The starting design was a 66-residue helical minibinder set against an endonuclease from Pithovirus LCPAC404, possibly a single domain of that protein. All structures and binding outcomes described here were computed, not measured.

Target sequence: MHLPIKEIAVRKEIESAFPNIFIFNEGIIISNGENIYYPDMRAHFKMCVFIIEIDEGQHKGYDMKKEKIRIMKIYEAVEKNIVLLRFNPDEYIEDEEIKNSNMTKRYEVLNNKIKEVIDKIKGGYVFSEWLTEYKLFFDDGSKLENDTSICCSGFSITAKRRCLMKVTKEGEFCYRHKSQSTS

Starting binder: SERIREIIELMKLAGYPIDEPELARLLAQARDDLEINQIIRAYLRWLRSGRGRSGSASRFFRFLRQ

Modelled complex:
Amino acid sequence: MHLPIKEIAVRKEIESAFPNIFIFNEGIIISNGENIYYPDMRAHFKMCVFIIEIDEGQHKGYDMKKEKIRIMKIYEAVEKNIVLLRFNPDEYIEDEEIKNSNMTKRYEVLNNKIKEVIDKIKGGYVFSEWLTEYKLFFDDGSKLENDTSICCSGFSITAKRRCLMKVTKEGEFCYRHKSQSTS
Amino acid sequence: SERIREIIELMKLAGYPIDEPELARLLAQARDDLEINQIIRAYLRWLRSGRGRSGSASRFFRFLRQ
Repeated sequence: MHLPIKEIAVRKEIESAFPNIFIFNEGIIISNGENIYYPDMRAHFKMCVFIIEIDEGQHKGYDMKKEKIRIMKIYEAVEKNIVLLRFNPDEYIEDEEIKNSNMTKRYEVLNNKIKEVIDKIKGGYVFSEWLTEYKLFFDDGSKLENDTSICCSGFSITAKRRCLMKVTKEGEFCYRHKSQSTS
Repeated sequence: SERIREIIELMKLAGYPIDEPELARLLAQARDDLEINQIIRAYLRWLRSGRGRSGSASRFFRFLRQ
């Protein structure tokens, strides 16, 4: 059985740095009492709910639509805009390198972000979107220096960025974007 | 807009019984993100209250104006 040791350690760090602000592992009733959501940490303010989630491994492999659906149900239940901070205590990719910085440095960044959000709220800042999401120590979208994958040269209109479909030769277009070739 | 379409799709995936064409039209009239959020929260509250059993936008309009 795998214990969430990193989650427990991060929780204790936040409890120490921000005493009496966060509620830990206390359920939020959603779906008319059919389900209970247990955020790792939450703080209720007049205009929003600030949720902190410890995303070991960035929650890679999770169904991201199911995660967003769950957040929408929380939004309905608490009747306030959601400010969500996701913290990865594990490795991540930044500037084409694997990073795994020590936790002391990560806690500095984490605590500074938490303080920034709380100060904004107490100063009267209004988070205007139904969900505002911050991610700390998540992949930045760059590729590892030794990544031999070659990506399609096309532009994905849906994603509004360069296509990430793999191809065999630089300059090639994938099946979906072959019409963008300048032949 | 694309944001409004994304919000409606998420609400559908979450299982809310929404009147999609009418809610989309109402959200399109919002002036900013704050109004969008206010409409979404009011609509979700209406659905939860039991008065919005079908999610009818016309009944929601009347609820909203009270």

The binder lay with its first and third helices against a target helix and neighbouring loops. From helix 1, L10 rested on the target's K68, I69, M72 and W130, while R3 formed a salt bridge with E129. From helix 3, I40 and L44 covered the target's Y75, N37 hydrogen-bonded to the loop around W130, and R45 and R48 paired with E79. Each candidate was made from the baseline, the best design up to that point.

## Candidate 1: position 3

The model suggested that R to K at position 3, in helix 1, left affinity higher than before. Both side chains formed a salt bridge with the target's E129, so the contacts did not explain the gain. K3 was carried forward.

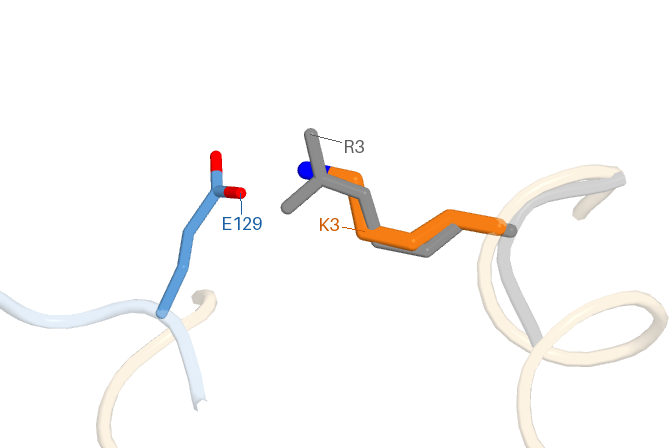
R to K at position 3 beside E129, with the old side chain gray, the new one orange and target residues blue. In every panel, a dashed line is a polar contact in that particular model; the text goes by what most predictions agree on, which may be fewer bonds.

## Candidate 2: position 44

Predicted affinity after L to F at position 44, in helix 3, stood above that of the baseline. Leucine had touched the target's Y75 and E76, and phenylalanine reached M72 as well. The broader nonpolar ring probably filled this patch better, even though the binder's Y16 lost its hydrogen bond to E76. F44 joined the baseline.

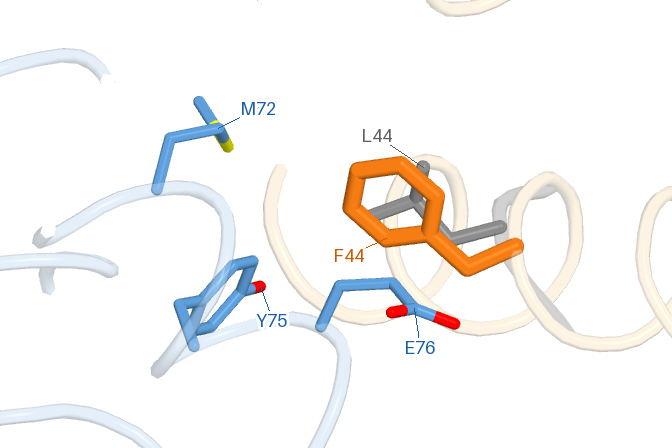
L to F at position 44, with the target's M72, Y75 and E76.

## Candidate 3: position 14

What A to V at position 14 produced was much weaker predicted binding. Alanine, in helix 1, had touched only the target's K73, whereas valine also met I69 and M72. However, the binder's K3 lost its salt bridge and M11 left M72, suggesting that the extra bulk displaced the helix. Alanine stayed.

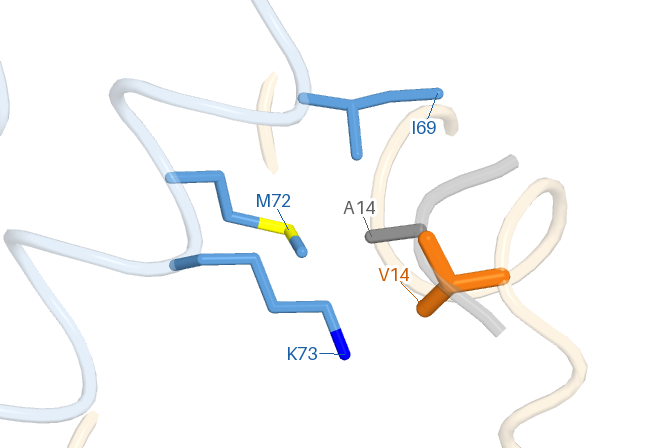
A to V at position 14, with the target's I69, M72 and K73.

## Candidate 4: position 37

The model suggested that N to P at position 37, in helix 3, raised affinity. Asparagine had hydrogen-bonded to the target's N81 and the backbone of S128 and W130. Proline gave up those bonds, lay against N81 and W130, and made a backbone hydrogen bond to Y75, which the binder's R41 now also bonded to. Proline often disrupts helices, but its compact ring apparently suited this spot. P37 was adopted.

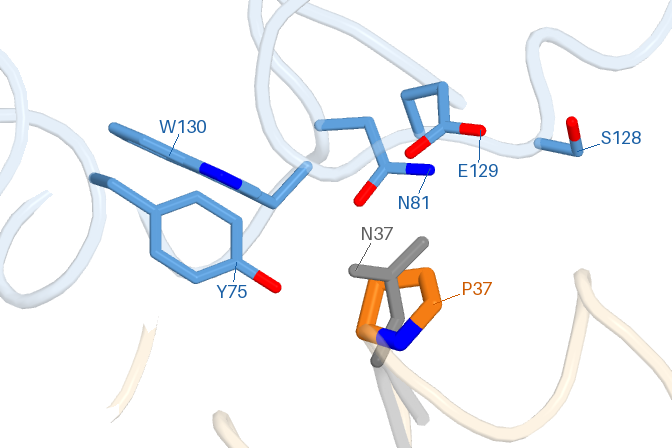
N to P at position 37, with the target's Y75, N81, S128, E129 and W130.

## Candidate 5: position 33

Computed affinity after D to N at position 33 fell far below the baseline's. Aspartate, in helix 3, had sat near the like charge of the target's E129, while asparagine only grazed S128. Removing a repulsion might have been expected to help, and the lost contacts, binder A14 with target K73 and binder P37 with target N81, did not clearly explain the drop. D33 remained.

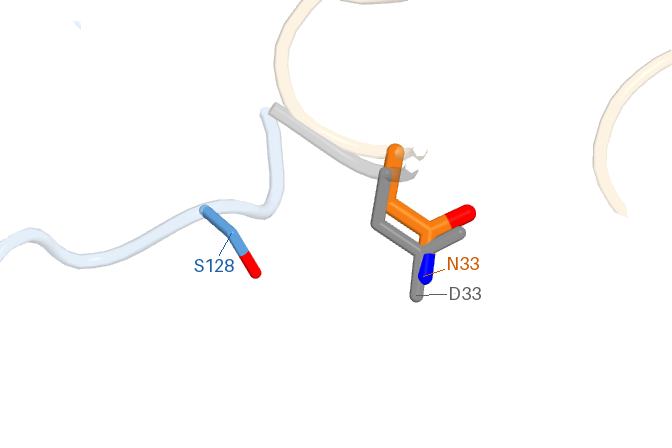
D to N at position 33, with the target's S128.

## Candidate 6: position 3

Changing K to E at position 3 produced much weaker predicted binding. Lysine had paired with the target's E129, and with glutamate the binder could not be placed reliably. Setting one acid opposite another was the likely cause, and the mutation was discarded.

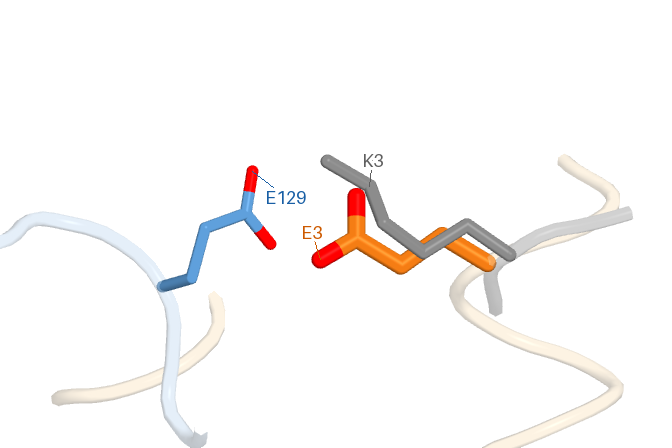
K to E at position 3, with the target's E129.

## Candidate 7: position 14

The model suggested that A to Y at position 14 left affinity far lower. Like valine, tyrosine added the target's I69 and M72 to alanine's contact with K73, and again the binder lost the K3 salt bridge and the Y16 contact with E76. There seemed to be room only for a small side chain, and A14 was kept.

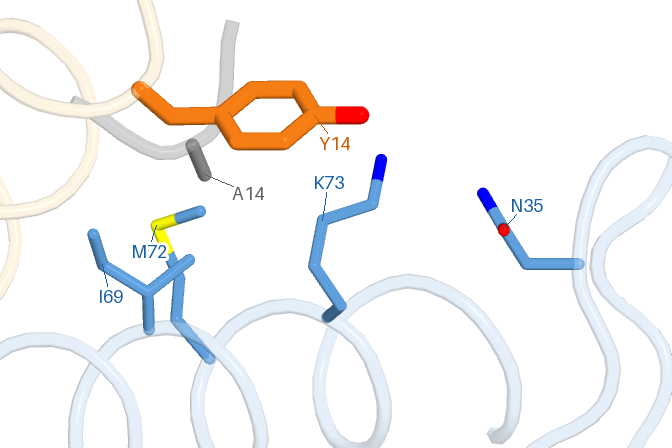
A to Y at position 14, with the target's N35, I69, M72 and K73.

## Candidate 8: position 7

Predicted affinity after I to E at position 7, in helix 1, stood far below the baseline's. Isoleucine had leaned on the target's W130, and the variant yielded no trustworthy arrangement. Burying a charge against that aromatic ring was probably too costly. I7 stayed.

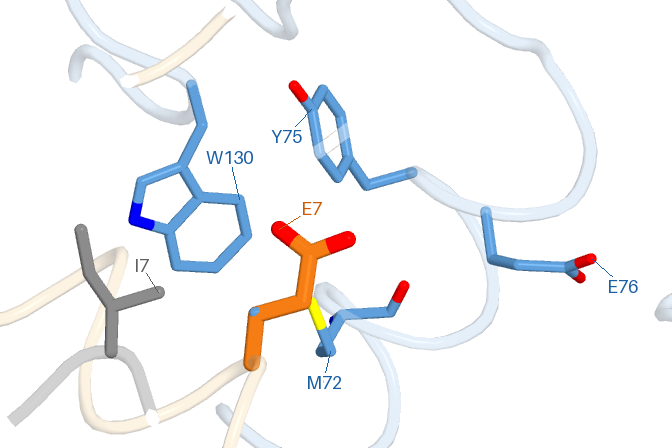
I to E at position 7, laid onto the earlier design's pose, with the target's M72, Y75, E76 and W130.

## Candidate 9: position 44

What F to Y at position 44 produced was a large loss of predicted binding. Phenylalanine had nestled against the target's M72, Y75 and E76, but with tyrosine the docking became uncertain. A site that favored phenylalanine over leucine may have offered neither space nor a partner for an added hydroxyl. F44 was retained.

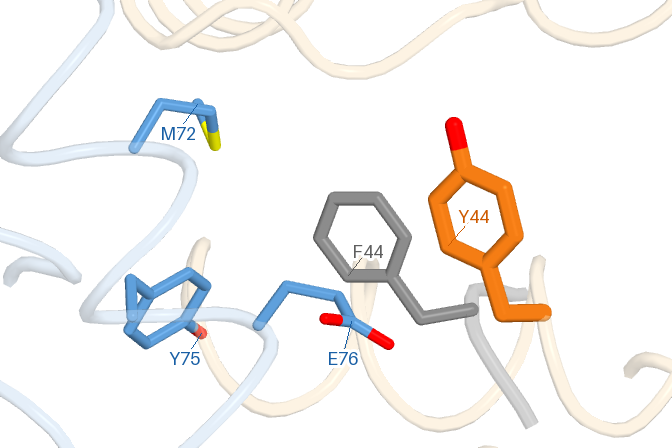
F to Y at position 44, laid onto the earlier design's pose, with the target's M72, Y75 and E76.

## Candidate 10: position 45

The model suggested that R to K at position 45, in helix 3, left affinity about where it was. Arginine had formed a salt bridge with the target's E79, which the shorter lysine scarcely reached. That pairing apparently contributed little, as is common for exposed salt bridges. The baseline kept R45.

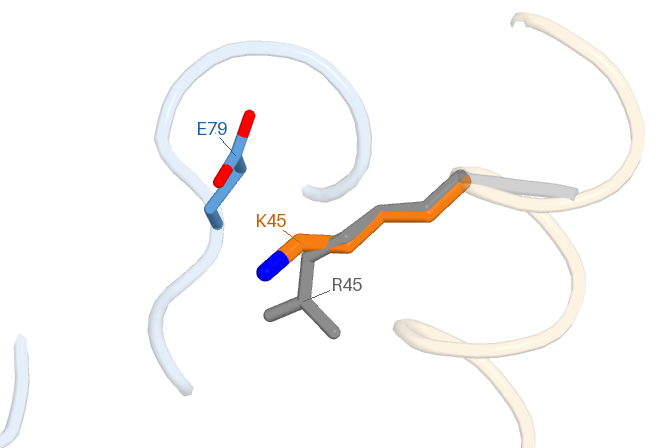
R to K at position 45, with the target's E79.

## Candidate 11: position 34

Computed affinity after L to F at position 34, in helix 3, stood roughly level with the baseline's. Both residues rested on the target's V126 and S128, so the larger ring seemed to find little more to grip. Leucine was retained.

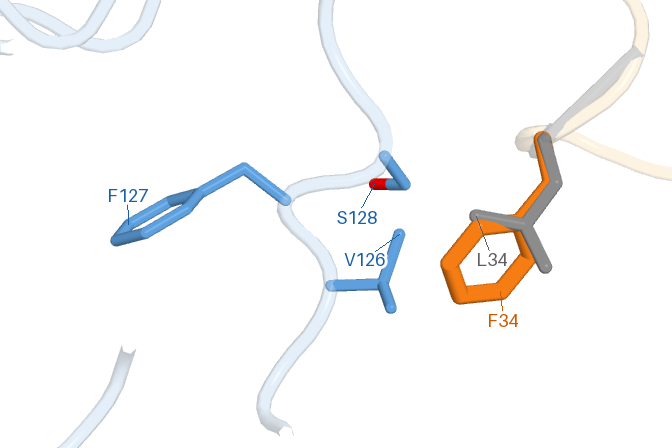
L to F at position 34, with the target's V126, F127 and S128.

## Candidate 12: position 40

Changing I to W at position 40, in helix 3, left predicted binding essentially unaltered. Isoleucine had touched the target's Y75, and tryptophan extended to M72 and W130. The binder's I7 and M11 lost their hold on those same residues, so the ring probably just replaced existing packing. I40 stayed.

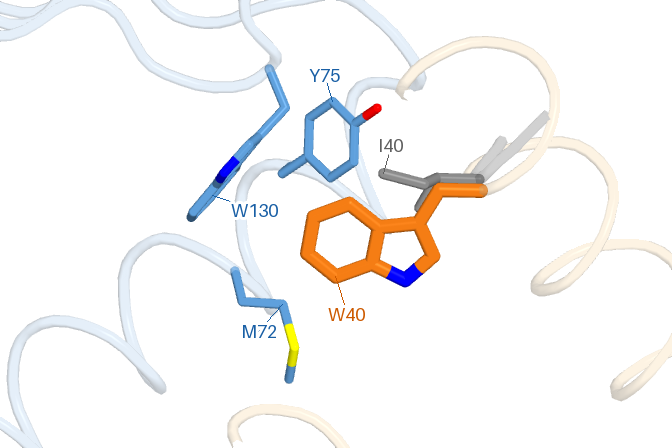
I to W at position 40, with the target's M72, Y75 and W130.

## Candidate 13: position 3

The model suggested that K to N at position 3 lowered affinity sharply. The salt bridge to the target's E129 gave way to hydrogen bonds with E129 and W130, while the binder's L13 and A14 lost contact with the target helix. Together with the glutamate result, this implied a need for a long, positive side chain. K3 remained.

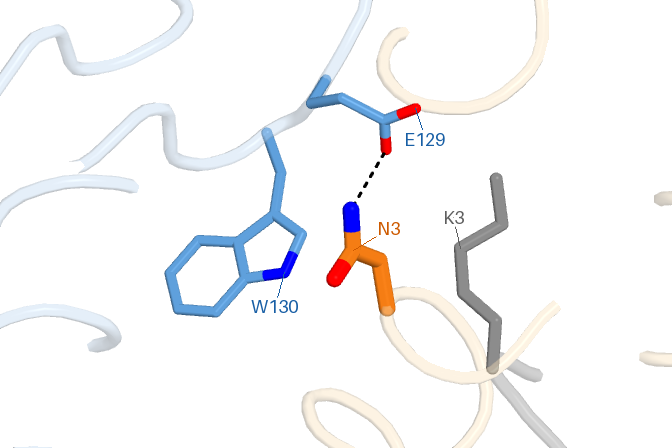
K to N at position 3, with the target's E129 and W130.

## Candidate 14: position 10

Predicted affinity after L to W at position 10, in helix 1, stood far beneath the baseline's. Leucine had fitted among the target's K68, I69, M72 and W130. Tryptophan left I69 and reached I71 and L131, while the binder's A14 shifted off K73 and R45 lost its salt bridge. The ring probably overfilled the site, and L10 was kept.

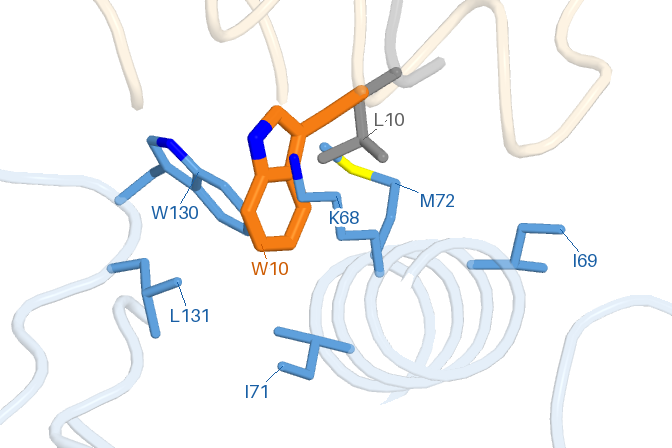
L to W at position 10, with the target's K68, I69, I71, M72, W130 and L131.

## Candidate 15: position 37

What P to E at position 37 produced was much weaker modelled binding. Glutamate still touched the target's N81 and W130, but the backbone bond to Y75 disappeared, as did the bonds from the binder's R41 to Y75 and N81. A longer, charged side chain seemed to unsettle this network. Proline stayed.

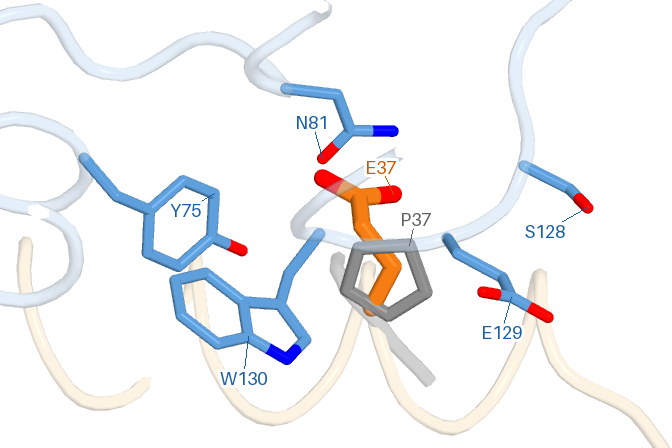
P to E at position 37, with the target's Y75, N81, S128, E129 and W130.

## Candidate 16: position 13

The model suggested that L to M at position 13, in helix 1, left affinity much as before. Leucine had touched the target's K65 and I69, and methionine kept only I69, so the K65 contact appeared dispensable. The baseline retained L13.

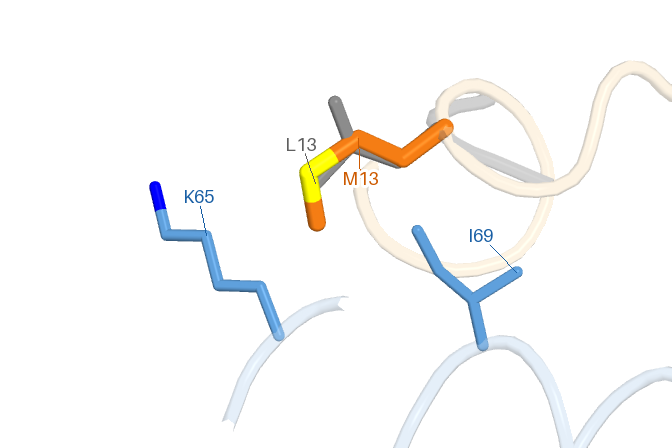
L to M at position 13, with the target's K65 and I69.

## Candidate 17: position 16

Computed affinity after Y to E at position 16, in the loop following helix 1, dropped far below the baseline's. Tyrosine had lain against the target's E76, and the variant had no dependable placement. Glutamate presumably removed that packing and repelled E76. Y16 was kept.

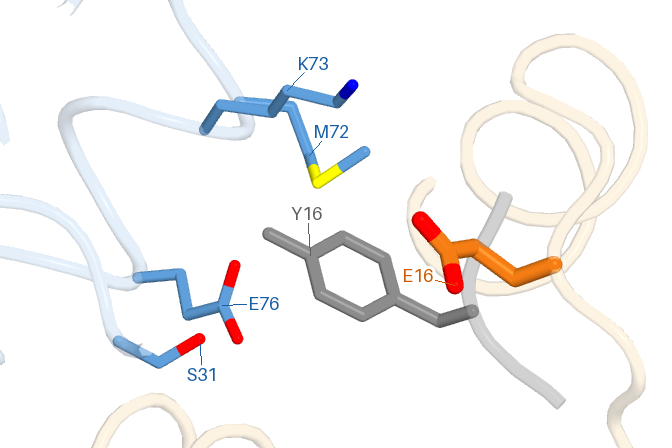
Y to E at position 16, with the target's S31, M72, K73 and E76.

## Candidate 18: position 37

Changing P to Q at position 37 produced weaker predicted binding. Glutamine hydrogen-bonded to the target's Y75 and touched E129 and W130, but left N81, and the binder's R41 again lost its bond to Y75. The penalty was smaller than with glutamate, suggesting that charge worsened an already poorer fit. P37 remained.

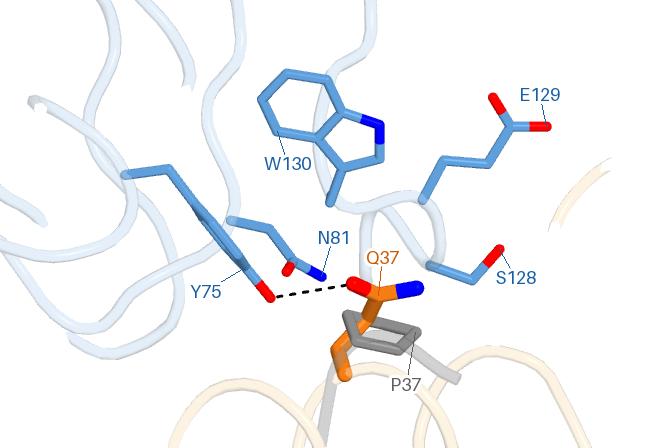
P to Q at position 37, with the target's Y75, N81, S128, E129 and W130.

## The final design and the target's preferences

The best design carried R to K at position 3, L to F at position 44 and N to P at position 37. Its interface was confidently modelled, and its predicted binding was far stronger than that of the starting design.

Final binder: SEKIREIIELMKLAGYPIDEPELARLLAQARDDLEIPQIIRAYFRWLRSGRGRSGSASRFFRFLRQ

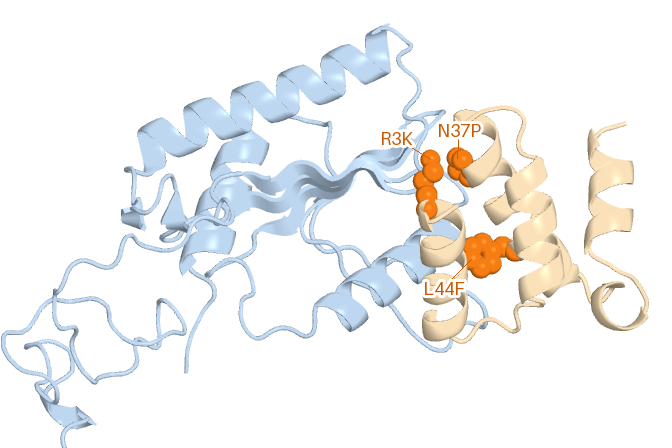
The whole final complex, with the target pale blue, the binder pale orange and side chains that differ from the start as orange spheres.

The predictions favored a closely fitted nonpolar core, with the binder's I7, L10 and F44 covering the target's M72, Y75 and W130. Around it, they favored lysine at binder position 3 opposite E129, tiny alanine at 14, tyrosine at 16 against E76, and compact proline at 37, alongside R41's bonds to Y75 and N81. Aspartate was preferred to asparagine at 33, for unclear reasons. Binder positions 13, 34, 40 and 45 each tolerated a substitution of similar chemical character without gain.

The changes to avoid, by these predictions, were added bulk at binder positions 10 and 14, a hydroxyl on the ring at 44, loss of the positive charge at 3, polar amides at 37, and glutamate at 3, 7, 16 or 37. Touching more target residues was no advantage when it came at the expense of contacts already in place.